# Mutations in a nanobody designed against Peptidase S14

The target is Peptidase S14 from Alphaproteobacteria: MAADSLQNLSVPTIPPELATPNVRLHGEVNDDMLAVWLDQTARLSAEAGPIVLELSTTGGDAEIGRRIADDVRLLRQAGRTARFFGKTMIYSAGATIMGGFLKSDRWLSRDAVVMVHGRKLAKCLNFDGALRAERPGVEALLAEIDDGIRIERVEFGKFIEGSDVTLDEIDRQTVGNWYITAGEALKRGLIAGIV

The starting nanobody, numbered sequentially along its chain, is: QVQLVESGGGLVQPGGSLRLSCAASGITYEVLYMGWYRQAPGKQRELVARSFAGGGTDYADSVKGRFTISRDNDKSTVYLQMNSLKPEDTAVYYCNIMLEDPATLEFEESWGQGTQVTVSS

In silico complex, binder last:
């Protein structure tokens, strides 16, 4: 009944290549995922049509996420179409990967949730010497924090580009974790459609 | 049931203008977007413009700068102002709405019957 109602009109608004992703990544964003990405993209020919990334992840290494996102940008710069198909969870570094695609190339399954949060750093400092001698370590940490904040702003800009979400809003939303359903992502113009 | 009623199509000379309207009634779910697609004879239906509930818009590259989508804030009505019309804009224009049931997260897409736009000298 519901399925028959949804299929009464055949309208090709969903790219058919989403049914057959040619790059499939799942699990933690780490060196193993990058190795799979590099292997699968290396096997694609220039005549294979669009790159279609299927992704499901709870997140992981932000720098690995940025690396994959930058590879997507370079593929697009070289003339290759790249589409994103997120399923179930697209969390943290996963949202960074998603942000590497144009919003018009982003698709989510209906049950998918995107989670965006601010870039995190976990460090422990131990001071047991003269305070004058400890200062350079604290200054290096501050520089690392400042660079991380700069990178975060760039990645937020990529994620929201073309949407009605502003930098001020994403900054406020990511004080904690910002969970975005597929419907909300579409409503805000962060994606092209839902499957 | 959602019903979409289009108006404003017709015959116009190249360089002319038309304004399409689409009024939605029977909305019981949350509107995610309303928009316009078009289909020329022998071609696939393609996006023209969308107005997202959050305030954003989408345009096909072929219509940017010439077409403007807008919505009535208090009504479920979407408009498409089409300026500088070209023969290649000739098509049936369909109003489209995407809804989400907030209780089940099921999505419902509905279409109007279409209105013909013909641009010829």

All structures and binding effects described here are inferred by computation, and none has been measured.

## Y33E

For binding to the target, Y33E is predicted to be strongly detrimental. In the starting design, Y33 of the binder's CDR1 rests against L186 on a target helix. With glutamate, the complex can no longer be modelled reliably, plausibly because a carboxylate is a poor partner for leucine. The starting sequence remains the working design.

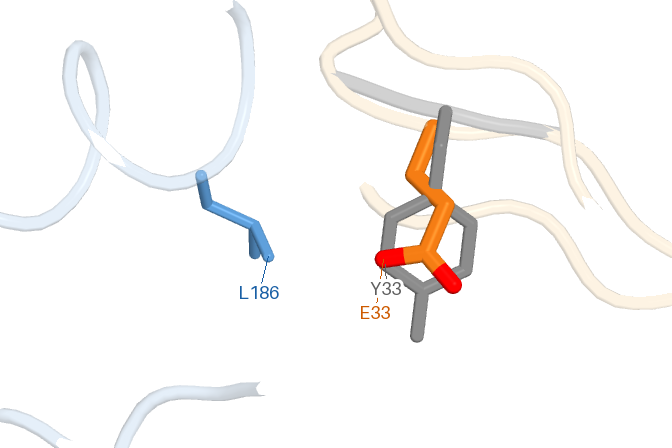
Y33E near target L186, with the variant laid onto the earlier pose, the old side chain in gray, the new one in orange and target residues in blue. Only one of the repeated predictions is pictured each time, with dashes for its possible hydrogen bonds; the text counts only contacts that most of the models share.

## G55I

Under G55I, predicted binding is far worse. The backbone of G55, in CDR2, hydrogen-bonds to the target's loop residue D164, whereas the variant has no dependable placement. A β-branched isoleucine may crowd this spot or resist a conformation that glycine adopts easily. G55 stays.

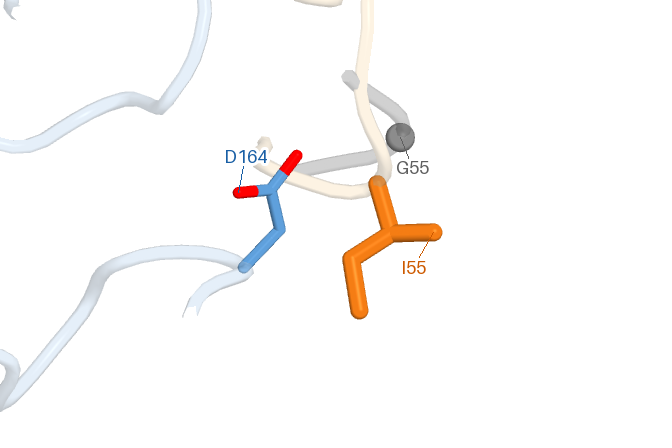
G55I near target D164, with the variant laid onto the earlier pose.

## A53Q

The A53Q variant shows much poorer predicted binding. The small CDR2 alanine lies against the target's helical K187, and with glutamine the binding arrangement becomes uncertain. There may be too little room for a longer side chain, and the mutation is dropped.

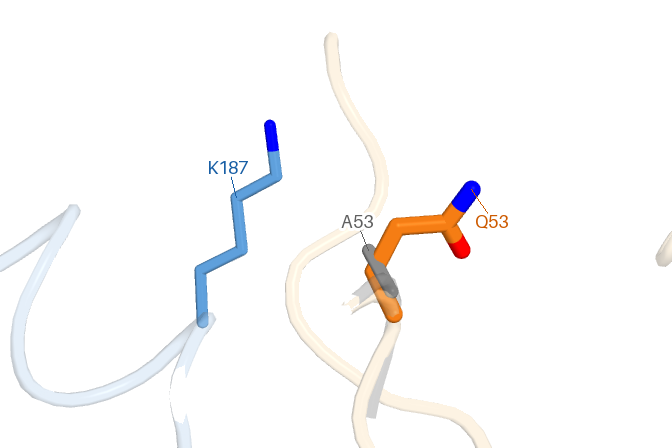
A53Q beside target K187.

## L32K

Compared with the working design, L32K is predicted to be far worse. The CDR1 leucine covers G183 and L186, a nonpolar patch on the target helix. Lysine, which yields no trustworthy model, would bring a charge to this patch and close to the target's like-charged K187. L32 is retained.

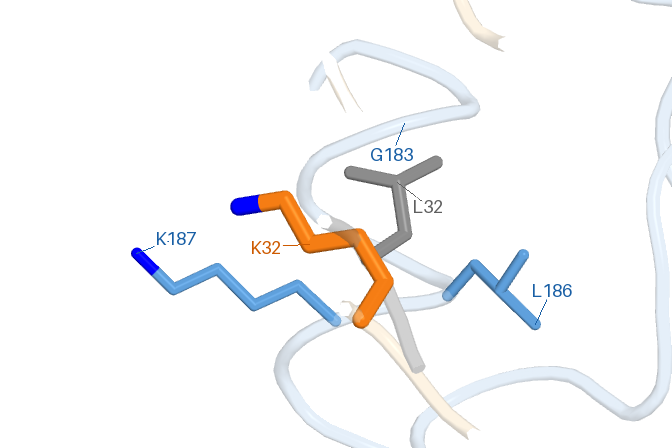
L32K with target G183, L186 and K187.

## G56A

The predicted affinity conferred by G56A far exceeds that of the working design. In CDR2, G56 only grazes the target's D164, while alanine settles against neighbouring S163. Elsewhere, the binder's framework R45 gains contact with target V11. The added methyl group may fill a small gap and steady the CDR2 loop. G56A enters the working design.

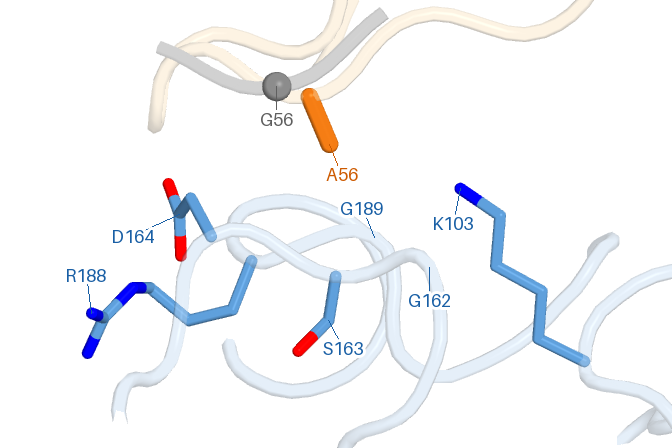
G56A among target K103, S163, D164 and R188.

## F52D and A56H

Together, F52D and A56H are predicted to be strongly detrimental to binding. In the working design's CDR2, F52 lies over target L186 and G189, and A56 meets target S163. The variant cannot be positioned with confidence. Replacing a nonpolar ring with a charge could be responsible, as could crowding by histidine, and neither mutation is kept.

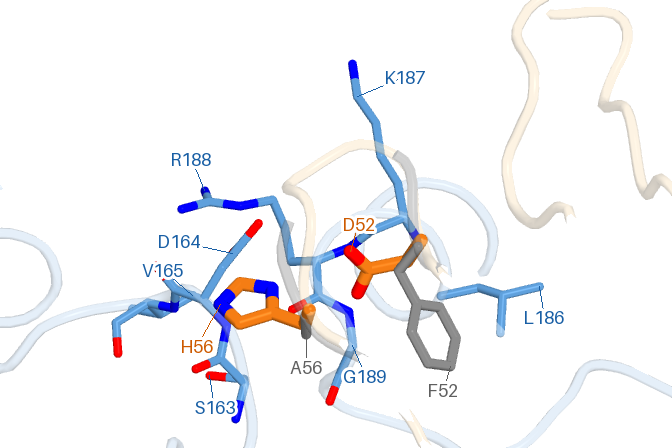
F52D and A56H near target S163, D164, L186 and G189, with the variant laid onto the earlier pose.

## A53G

Under A53G, predicted binding is better. The contacts do not explain this: glycine only brushes target K187, the binder's R45 loses target V11, and its D58 loses a salt bridge to target K103. Taken with A53Q, the result suggests that minimal bulk or backbone freedom matters here. A53G joins G56A in the working design.

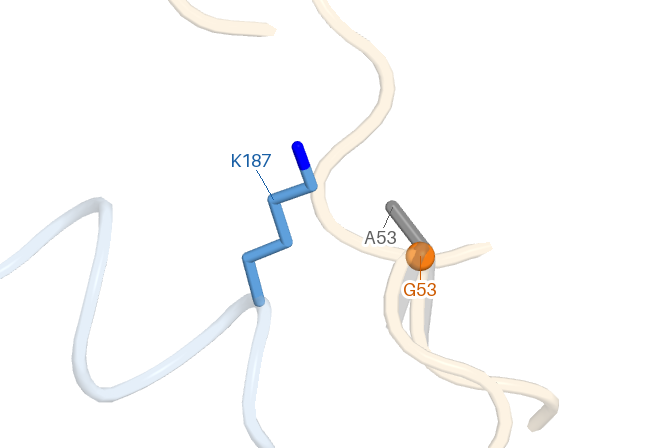
A53G beside target K187.

## G54R and E100H

The variant carrying G54R and E100H shows much poorer predicted binding. Beforehand, G54 in CDR2 forms a main-chain hydrogen bond with target K187, and E100 in CDR3 scarcely reaches target G183. Afterwards, no reliable complex emerges. Arginine may be too large or too positive beside the target's K187 and R188, although its effect cannot be separated from that of E100H. Both are discarded.

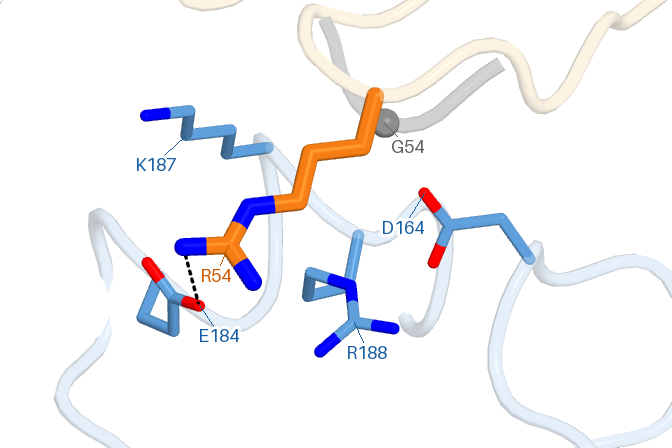
G54R with target D164, E184, K187 and R188.

## F107W

Relative to the working design, F107W is predicted to be far worse. The CDR3 phenylalanine sits against R110, G183 and I194, spanning a loop, a helix and a strand of the target. Tryptophan keeps R110 and I194 but loses G183, which suggests that the larger ring fits this site less well. F107 is retained.

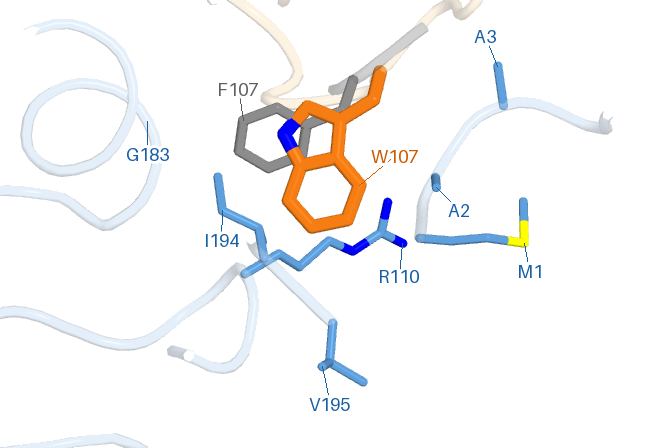
F107W with target R110, G183 and I194.

## Y33R and R50N

The predicted affinity conferred by Y33R with R50N exceeds that of the working design. Previously, Y33 rests on target L186 while R50, in CDR2, hydrogen-bonds to the backbone of target A192. Now R33 does both jobs, and N50 makes only marginal contact with A192. Arginine suits this role because its aliphatic stem can lie along leucine while its tip donates a hydrogen bond.

Other contacts also appear: the binder's T57 backbone hydrogen-bonds to target K103, and in CDR3, M98 meets target L186 and E109 hydrogen-bonds to target T13. The shorter N50 may make room for R33, but the gain belongs to the pair, and both are carried forward.

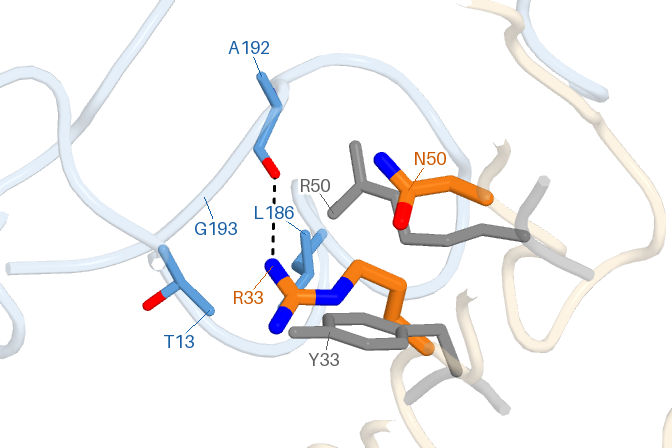
Y33R and R50N with target T13, L186, A192 and G193.

## F52Y and D58Y

For binding, F52Y with D58Y is predicted to be detrimental. Y52 preserves phenylalanine's contacts with target L186 and G189. Also in CDR2, Y58 leans on target S104, where aspartate only skims K103 and S104. These contacts offer no clear reason for the decline, though a partly buried hydroxyl or the lost negative charge near K103 could contribute. The working design is unchanged.

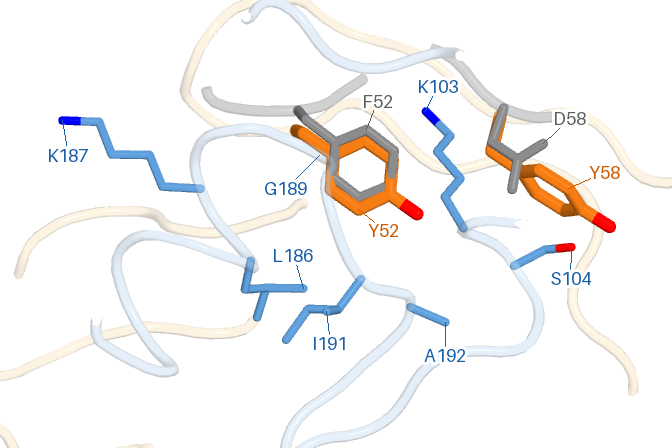
F52Y and D58Y with target K103, S104, L186 and G189.

## L32Y and R33Y

Under L32Y and R33Y, predicted binding is far worse. These CDR1 mutations replace the leucine covering target G183 and L186 and the arginine reaching the target's A192 backbone, and the resulting pose is uncertain. Tyrosine is accommodated at position 33 in the starting design, but there R50 supplies the bond to A192. Losing that bond or crowding position 32 may explain the result, and the pair is rejected.

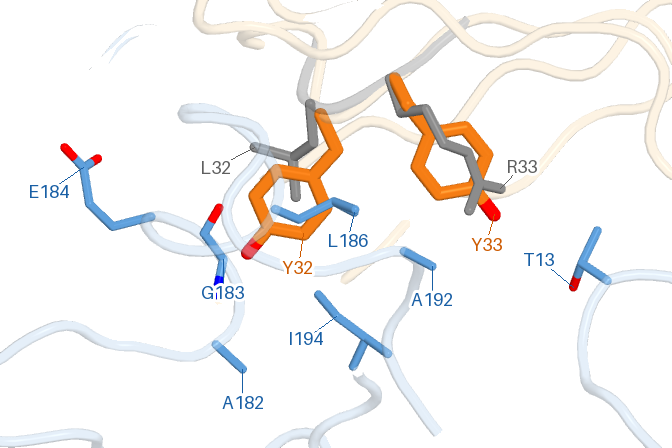
L32Y and R33Y near target G183, L186 and A192, with the variant laid onto the earlier pose.

## R33F and G53A

The variant with R33F and G53A shows much poorer predicted binding, and its placement is unreliable. Phenylalanine could cover target L186 but cannot reproduce R33's hydrogen bond to A192. G53, which by this stage bonds main chain to main chain with target K187, reverts to the previously less favored alanine. Either mutation could contribute, and neither is adopted.

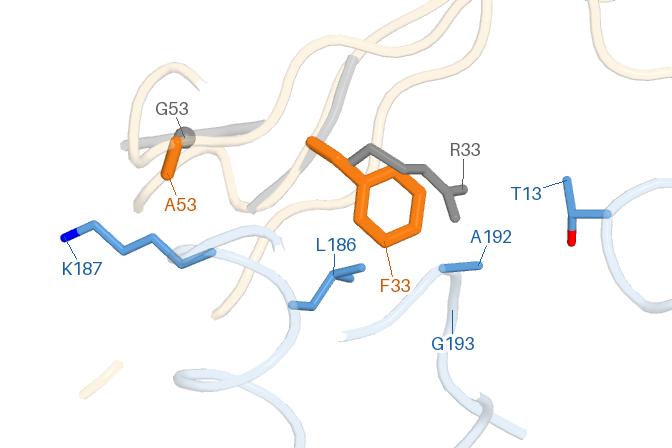
R33F and G53A near target L186, K187 and A192, with the variant laid onto the earlier pose.

## M98S

Set against the working design, M98S is predicted to be far worse. The CDR3 methionine contacts target L186, and serine leaves the complex without a well-defined arrangement. A short, polar side chain probably cannot complete the nonpolar enclosure of that leucine. M98 stays.

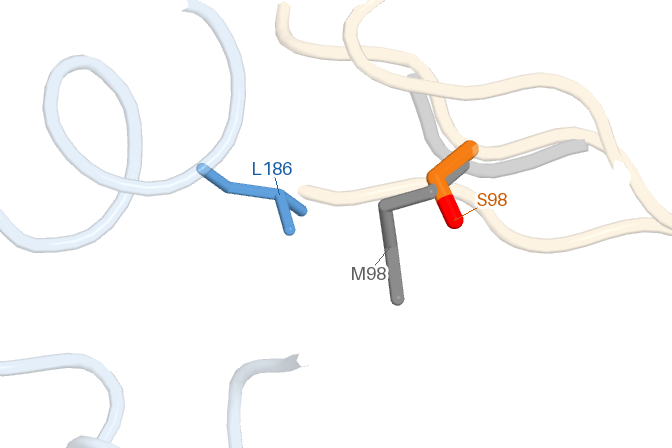
M98S near target L186, with the variant laid onto the earlier pose.

## G54S and M98L

The predicted affinity conferred by G54S with M98L trails far behind that of the working design. S54 keeps the main-chain bond to target K187, adds hydrogen bonds to D164 and the K187 backbone, and nestles against D164 and R188. L98, however, all but loses methionine's contact with target L186. That loss would agree with M98S, although serine might also strain CDR2. The added contacts bring no net benefit, and both mutations are dropped.

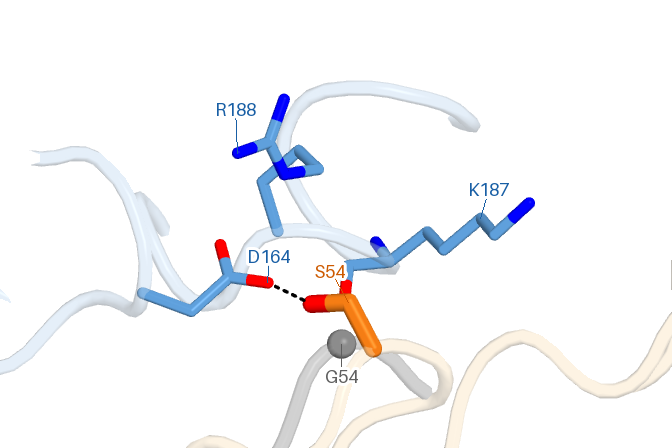
G54S with target D164, K187 and R188.

## The design with Y33R, R50N, A53G and G56A

The best design overall carries these four mutations. It has a confidently modelled interface and far better predicted binding than the starting nanobody.

Its sequence is: QVQLVESGGGLVQPGGSLRLSCAASGITYEVLRMGWYRQAPGKQRELVANSFGGGATDYADSVKGRFTISRDNDKSTVYLQMNSLKPEDTAVYYCNIMLEDPATLEFEESWGQGTQVTVSS

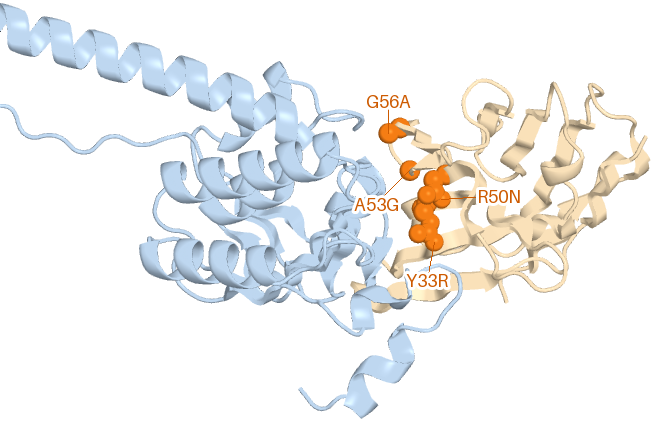
The whole final complex, with the target in pale blue, the binder in pale orange and side chains that differ from the start as orange spheres.

## What the predictions favor against this target

The interface centres on the target helix bearing G183, L186 and K187. The predictions favor nonpolar cover around L186, supplied by the binder's L32, F52 and M98 and the stem of R33. Arginine at position 33, paired with N50, also secures the target's A192 backbone. At position 107, phenylalanine is preferred to tryptophan for spanning target R110, G183 and I194.

In CDR2, the predictions favor small residues: glycine at positions 53 to 55, beside target K187 and D164, and alanine at position 56 against S163. At the periphery, the binder's E30 forms a salt bridge with target K187 and its T57 backbone bonds to K103, while Y37, R45, E109 and W111 meet the target's P12–T13 loop. These peripheral positions are not tested by mutation.

The changes predicted to be best avoided are lysine at position 32, glutamate at 33, a short polar residue at 98, bulk within positions 53 to 55, and a larger ring at 107. Once position 50 is asparagine, aromatic replacements for R33 also look unfavorable, though that evidence comes only from double mutants.